# Antibody Fv variants against a Desulfovibrio response regulatory domain-containing protein

Target, a response regulatory domain-containing protein from Desulfovibrio: MALRILLADDEKEFVETLAERLTLRGHATRVVYDGPSALAAVEDEVPDVAVLDLLMPGLPGDETLRRIKAAHPELPVILLTGHDAVDDTGVAPAAQAFACLTKPLSFAVFQETLEAAAQSARSGGVPSSQGGRL

Starting Fv, with VH and VL each numbered sequentially: VH: EVQLVQSGAEVKKPGSSVKVSCKASGGTFRRSSVSWVRQAPGQGLEWMGVIIIIYGRANYAQKFQGRVTITADESTSTAYMELSSLRSEDTAVYYCARVSRGPGPGYTTYWGQGTLVTVSS VL: NFMLTQPHSVSESPGKTVTISCTRSSGNSGYLIVQWYQQRPGSAPTTVIYENNKRPSGVPDRFSGSIDSSSNSASLTISGLKTEDEADYYCQSRDHSSPIRVFGGGTKLTVL

Modelled complex:
Amino acid sequence: MALRILLADDEKEFVETLAERLTLRGHATRVVYDGPSALAAVEDEVPDVAVLDLLMPGLPGDETLRRIKAAHPELPVILLTGHDAVDDTGVAPAAQAFACLTKPLSFAVFQETLEAAAQSARSGGVPSSQGGRL
Amino acid sequence: EVQLVQSGAEVKKPGSSVKVSCKASGGTFRRSSVSWVRQAPGQGLEWMGVIIIIYGRANYAQKFQGRVTITADESTSTAYMELSSLRSEDTAVYYCARVSRGPGPGYTTYWGQGTLVTVSS
Amino acid sequence: NFMLTQPHSVSESPGKTVTISCTRSSGNSGYLIVQWYQQRPGSAPTTVIYENNKRPSGVPDRFSGSIDSSSNSASLTISGLKTEDEADYYCQSRDHSSPIRVFGGGTKLTVL
Repeated sequence: MALRILLADDEKEFVETLAERLTLRGHATRVVYDGPSALAAVEDEVPDVAVLDLLMPGLPGDETLRRIKAAHPELPVILLTGHDAVDDTGVAPAAQAFACLTKPLSFAVFQETLEAAAQSARSGGVPSSQGGRL
Repeated sequence: EVQLVQSGAEVKKPGSSVKVSCKASGGTFRRSSVSWVRQAPGQGLEWMGVIIIIYGRANYAQKFQGRVTITADESTSTAYMELSSLRSEDTAVYYCARVSRGPGPGYTTYWGQGTLVTVSS
Repeated sequence: NFMLTQPHSVSESPGKTVTISCTRSSGNSGYLIVQWYQQRPGSAPTTVIYENNKRPSGVPDRFSGSIDSSSNSASLTISGLKTEDEADYYCQSRDHSSPIRVFGGGTKLTVL
């Protein structure tokens, strides 16, 4: 399925490589490098799914998630964490996130997670996702 | 190829209202936002407000709060801006604008052609 | 709520480099994100820079943008100046806590 995917991560080489791989799979990607740019991008054009890194300049990924979900409650958001993120449970208030994935990413797991997130939004007028992640 | 086509020029009397339309083609209208920007003769650009189409939610610059209403109709892919209680200083060209992916990689703002609104007695 | 300040006019000769500044009013602490628009007389504006330093497809690489967080400002730089670059230039930004946007007052670029 072709998806519109917002990717927000300040690691430019990583996020641009990820975007290229998704584009090869027929997806449309938008890449931004900070939380404020992610908020503006969602307002410009609402994606099918947003992917946020936890550690971004200007506005942390968990606060960016909170603001996105306040304005766009039906938009699924996937959080990415790095190995250096010691307190992943401190981001566990990511109950608003569809999923939280650890870097380095398995692209297969990431792709499956993207498709599951997009599918949850499409069934999404009916919020009965009791195992709601996957 | 996003295109924005606006309604034609209007001449209005003080105290009346004007409603300018902005018909979009290309891209996904439902998922976009449409901004309204005006430019008085010889003056700079002035941001008025924006609508997030999928939610029907508009946000306005404080200067225009209470006088401007921005709406959209998904069935016709058309956004509207209505300005009430018109004054002579509201004489301007009114633009609609939409940020979207350009013909290559990257993003750009697509602008309507502008609608001249003249407020005179 | 904030303002963006630009010089009223700048001028420079063909082939040279010009820089147009855009300074955000004091008291703002948010990360600065700026777009730049070019407007020729009688025409709608067009984007030359978005998200501080990105160019839309079709914009020549002699247009570049930068920010300086320490001075709370952004700059548009046009190198190899051409007569067709004569236009008005506007910066635009938003507060990241709201969808409200603000334009600078505009800068008239004259190419002598």

Binding was never measured, and all structures and outcomes described here came from a prediction model.

(1) The first design changed S to N at VH position 32, in CDR-H1. The model could not place the starting Fv reliably on the target, so the serine had no assignable partners. Predicted binding was weaker, and the starting design remained the incumbent. Placement was still uncertain with the larger amide side chain, leaving no contacts to explain the decline.

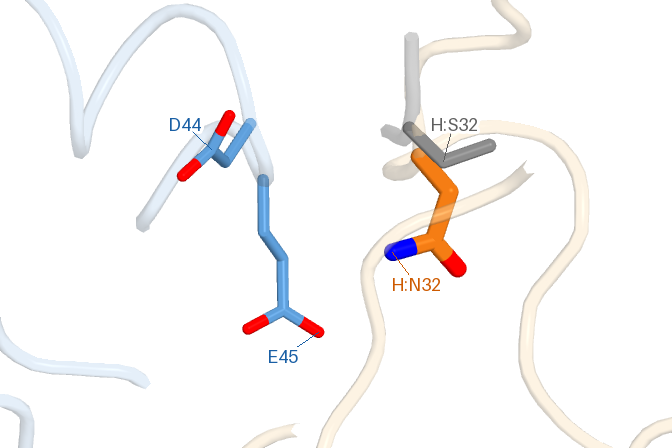
S to N at VH position 32 with target D44 and E45; in close-ups, the old side chain is gray, the new one orange and target residues blue. Only one of the repeated predictions is pictured each time, with dashes for its possible hydrogen bonds; only those that persist from model to model count as bonds in the text.

(2) Two mutations were combined: Y to D at VH position 55 (CDR-H2) and K to Y at VL position 54 (CDR-L2). Neither original residue had defined contacts. The design scored below the incumbent and was dropped. The pair made the Fv more negative, but without a reliable complex neither mutation could be singled out.

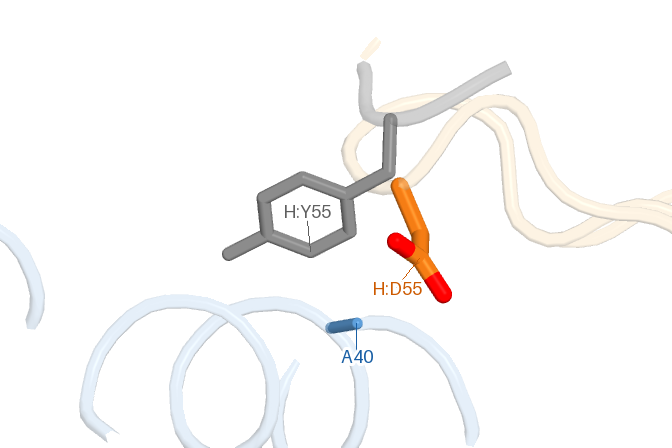
Y to D at VH position 55 with target A40, the old binder superimposed on the new pose.

(3) Y to T at VH position 107 (CDR-H3) and Y to G at VL position 31 (CDR-L1) replaced two tyrosines whose partners were unresolved. The result was a poorer predicted binder and was not kept. Loss of aromatic surface may have mattered, although the binding mode remained uncertain.

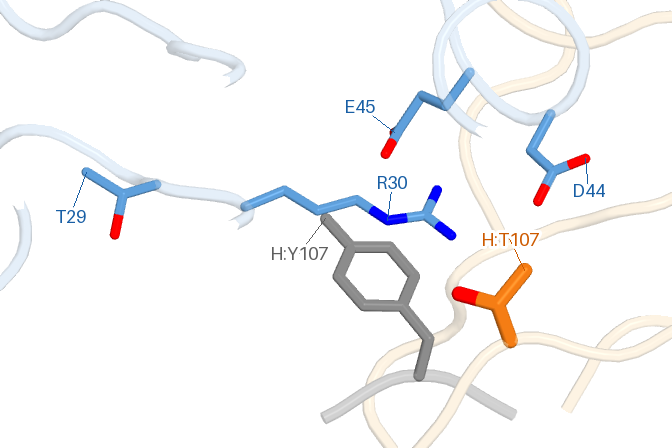
Y to T at VH position 107, shown with target T29, R30, D44 and E45.

(4) Y to N at VH position 107 was tested alone, with the tyrosine's contacts still unknown. By the model, this design was less likely to bind than the incumbent. No dependable complex emerged, but the outcome was consistent with a preference for the large ring over a small polar side chain.

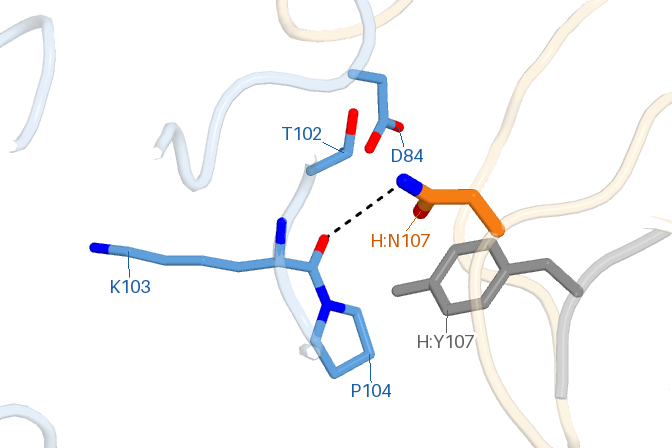
Y to N at VH position 107 with target D84, T102, K103 and P104, the old binder superimposed on the new pose.

(5) S to R at VL position 97 put a long, positive side chain in place of a CDR-L3 serine with no established partner. The design was expected to be a weaker binder and was set aside. Its orientation on the target was too uncertain to suggest why.

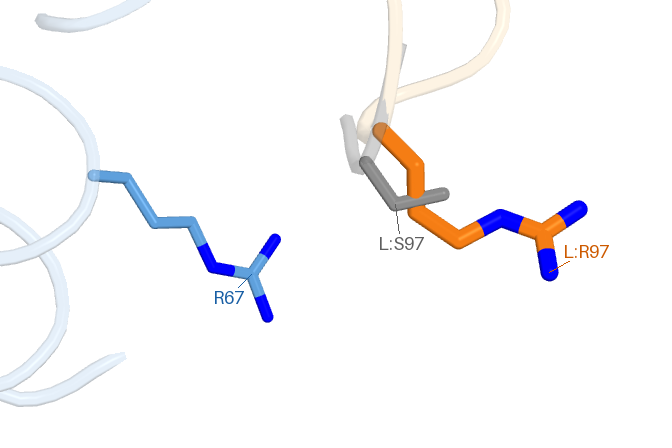
S to R at VL position 97, shown with target R67.

(6) The same serine underwent a milder mutation, S to N at VL position 97. This design also scored below the incumbent and could not be placed reliably. Since charged and neutral replacements both lost ground, the position may have favored a small residue.

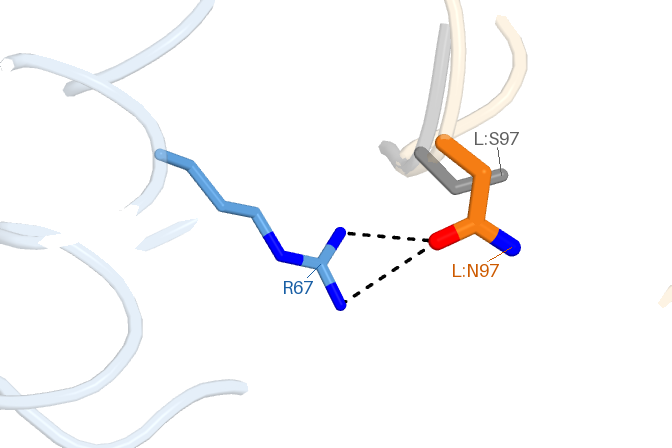
S to N at VL position 97, shown with target R67.

(7) T to N at VH position 28 (CDR-H1) was paired with I to L at VL position 33 (CDR-L1), both sites without defined contacts. Predicted binding was much stronger, and the design became the incumbent. The complex was now well defined: VL L33 lay against target P36 and S37 in a helix, while VH N28 grazed target R4. Leucine, which branches farther from the backbone than isoleucine, may have fitted the helix better, but the two mutations were not tested separately.

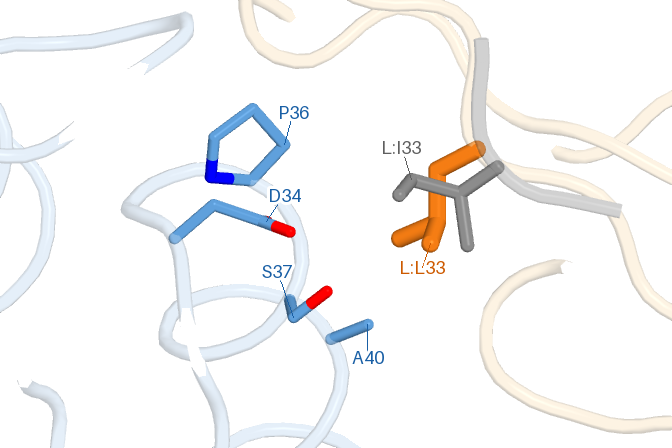
I to L at VL position 33, shown with target D34, P36, S37 and A40.

(8) Y to H at VH position 107 altered a ring that rested against target R30 in the incumbent. The design was a far poorer predicted binder and was discarded. The model no longer settled on a binding mode. Tyrosine probably offered the arginine a broader aromatic face than histidine could, in keeping with the results for threonine and asparagine.

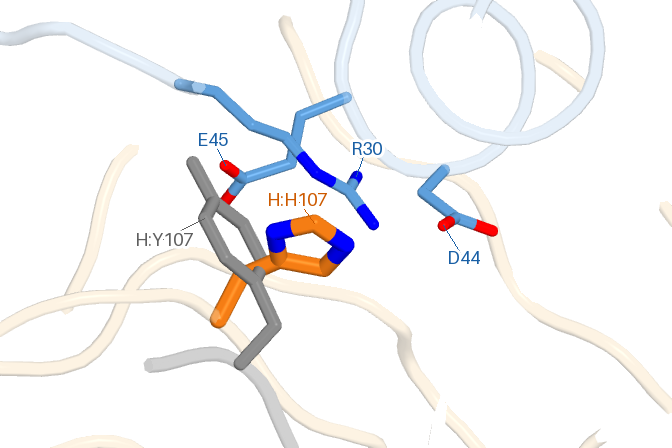
Y to H at VH position 107 with target R30, D44 and E45, the variant superimposed on the earlier design's pose.

(9) V to I at VH position 99 added one carbon to a CDR-H3 side chain packed against target D44. The design scored far below the incumbent. Reliable placement was lost, suggesting that there was little spare room beside the aspartate, even for a conservative substitution.

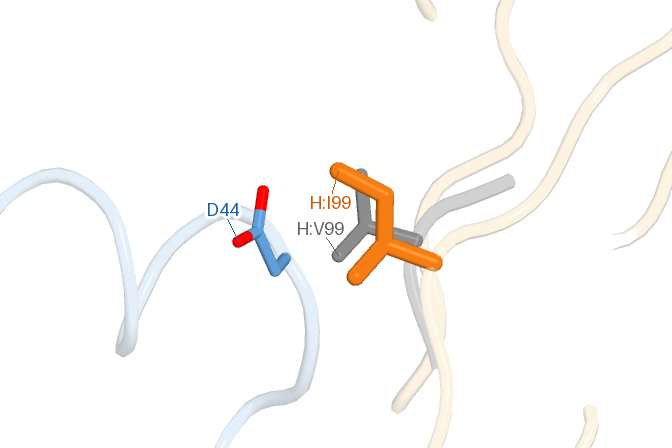
V to I at VH position 99, shown with target D44.

(10) CDR-H1 received N to D at VH position 28 and S to T at VH position 33. The asparagine had lightly touched target R4, and the serine had hydrogen-bonded to the backbone of target E43 and, through its own backbone, to that of D44. Predicted binding was much weaker, so neither mutation was retained. The new contacts could not be assigned. Threonine's extra methyl group may have crowded the close backbone approach, although the added charge at position 28 could also have contributed.

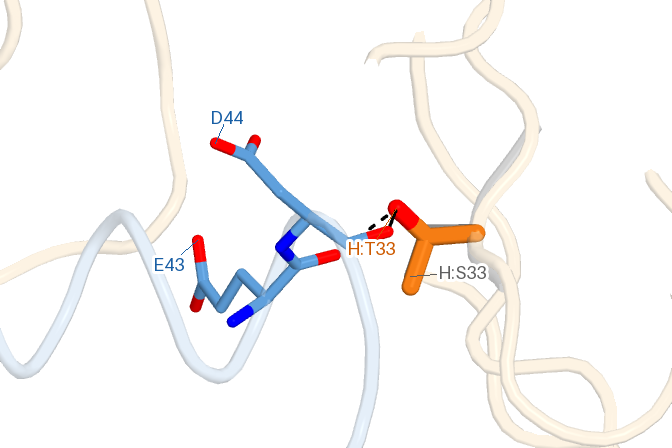
S to T at VH position 33, shown with target E43 and D44.

(11) G to D at VL position 30 replaced a CDR-L1 glycine that had no persistent contact with the target. The design was expected to be a stronger binder and became the incumbent. The aspartate also lacked a steady partner, so contacts did not explain the gain. Reduced loop flexibility or longer-range electrostatic attraction were possible causes.

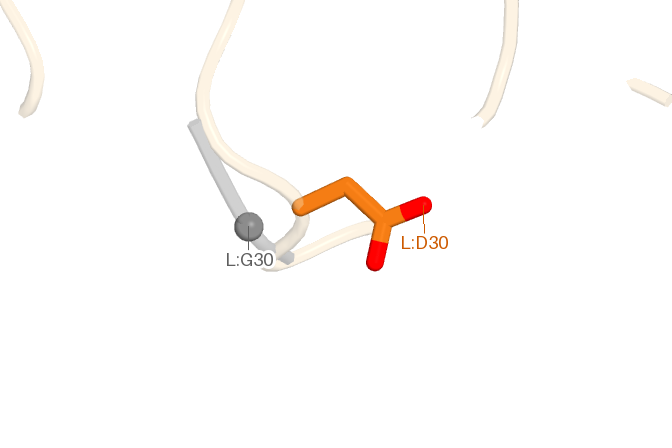
G to D at VL position 30, with no target residue close enough to be drawn.

(12) N to L at VH position 28 substituted a hydrophobic side chain for the amide that brushed target R4. Predicted binding was essentially unchanged, and the incumbent kept its asparagine. Leucine packed more fully against R4, which suggested that closer contact at this site was worth little.

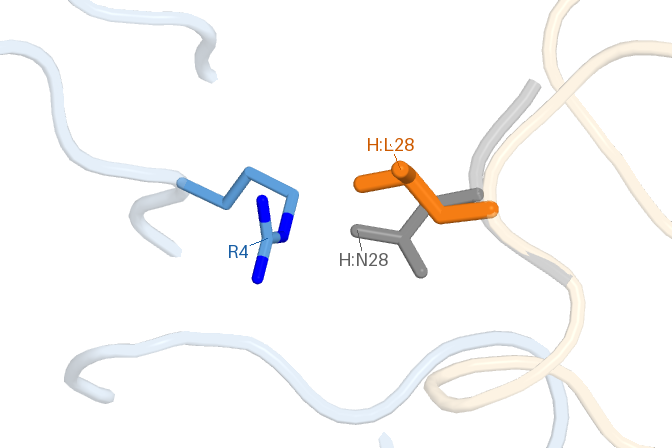
N to L at VH position 28, shown with target R4.

(13) H to F at VL position 96 exchanged a CDR-L3 ring that lay against target P36. By the model, the design was far more likely to bind, and it became the incumbent. Phenylalanine contacted both P36 and L39, and its larger, nonpolar ring probably suited this hydrophobic patch. Contacts also appeared elsewhere: VH I52 met target E43, VL E51 met target S37, and VL D30 formed a salt bridge with target R67. The benefit may therefore have included better seating of the whole Fv.

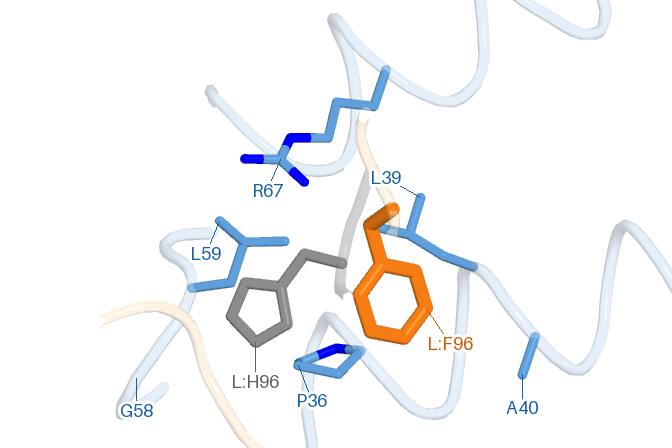
H to F at VL position 96, shown with target P36, L39, A40, G58, L59 and R67.

(14) R to K at VL position 101 replaced a CDR-L3 arginine that formed salt bridges with target E43 and D44. The design was a poorer predicted binder, and arginine was retained. Lysine bridged only to D44, and the packing of VH I52 on target E43 and of VL L33 on target P36 and S37 disappeared. Charge alone seemed insufficient, presumably because spanning both carboxylates required the broad guanidinium group.

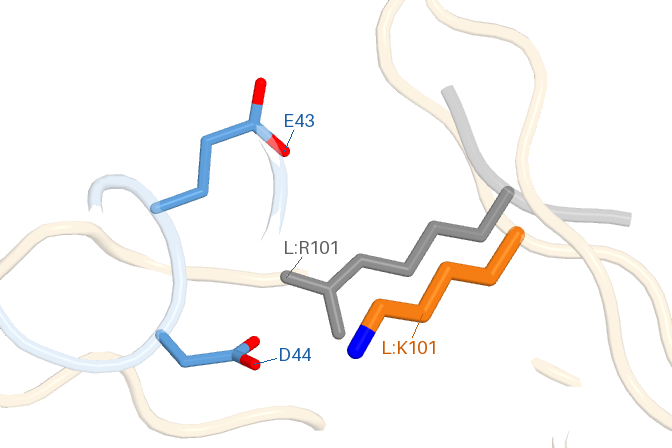
R to K at VL position 101, shown with target E43 and D44.

(15) In CDR-H2, I to N at VH position 52 was combined with I to W at VH position 54. The first isoleucine had packed against target E43, and the second had only just reached target V46. The design scored about level with the incumbent and was not adopted. VH W54 rested on V46, whereas VH N52 made only glancing contact with target E43, V46 and H72. A gain at one site may have offset a loss at the other, or neither mattered much.

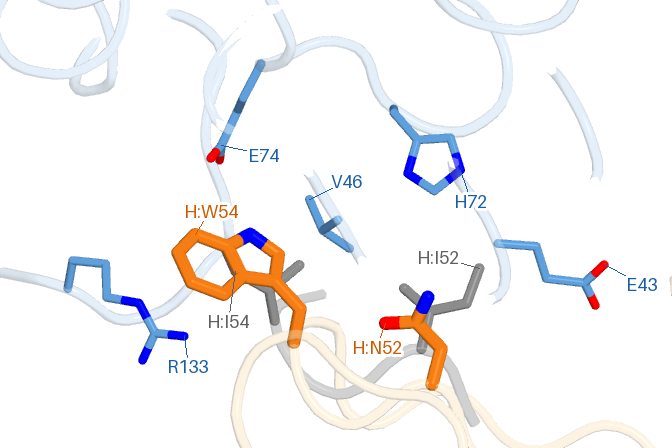
I to N at VH position 52 and I to W at VH position 54, shown with target E43, V46, H72, E74 and R133.

(16) R to K at VH position 31 (CDR-H1) accompanied R to A at VL position 94 (CDR-L3). VH R31 had formed a salt bridge with target D48 and hydrogen bonds to the backbone of V46 and P47. VL R94 had packed against target A40 and paired with E43 and D44. The design was expected to be a much weaker binder and was rejected. It could no longer be placed with confidence. Alanine removed a charge facing the acidic pair, and lysine offered fewer hydrogen-bond donors, so either or both could have been responsible.

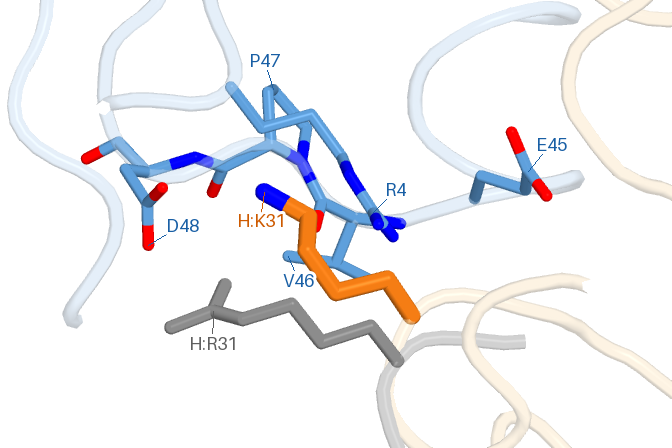
R to K at VH position 31 with target R4, E45, V46, P47 and D48, the variant superimposed on the earlier design's pose.

Design 13 was the best overall and a far better predicted binder than the start. It carried T to N at VH position 28, G to D at VL position 30, I to L at VL position 33 and H to F at VL position 96.

Final Fv: VH: EVQLVQSGAEVKKPGSSVKVSCKASGGNFRRSSVSWVRQAPGQGLEWMGVIIIIYGRANYAQKFQGRVTITADESTSTAYMELSSLRSEDTAVYYCARVSRGPGPGYTTYWGQGTLVTVSS VL: NFMLTQPHSVSESPGKTVTISCTRSSGNSDYLLVQWYQQRPGSAPTTVIYENNKRPSGVPDRFSGSIDSSSNSASLTISGLKTEDEADYYCQSRDFSSPIRVFGGGTKLTVL

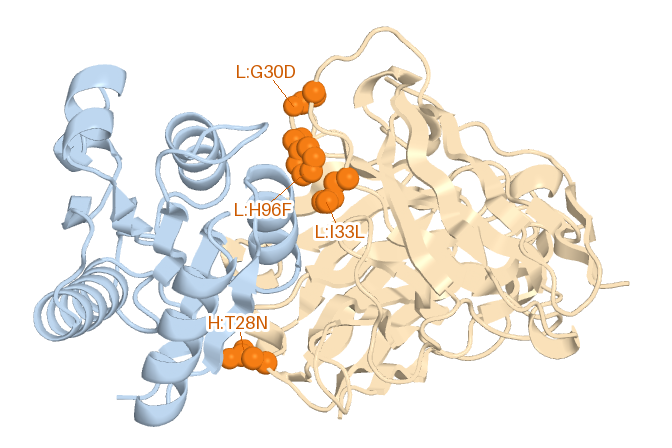
The whole final complex, with the target in pale blue, the Fv in pale orange and side chains that differ from the start as orange spheres.

The predictions favored a binder that met the target's acidic stretch with arginines: VL R94 and VL R101 at E43 and D44, and VH R31 at D48. Compact residues, VH S33 and V99, suited the close approach to the same stretch. On the target helix, the model preferred nonpolar side chains, with VL L33 against P36 and S37 and VL F96 against P36 and L39. The target's own arginines were met by aromatic or acidic residues: VH Y107 and VL E51 at R30, and VL D30 at R67.

The predictions argued against lysine at VL position 101, extra bulk at VH position 99 and smaller polar residues at VH position 107. Threonine at VH position 33, lysine at VH position 31 and alanine at VL position 94 were also disfavored, though each was tested only in a pair. Added hydrophobic contact at VH position 28, or at VH position 54 alongside a second mutation, brought no predicted advantage.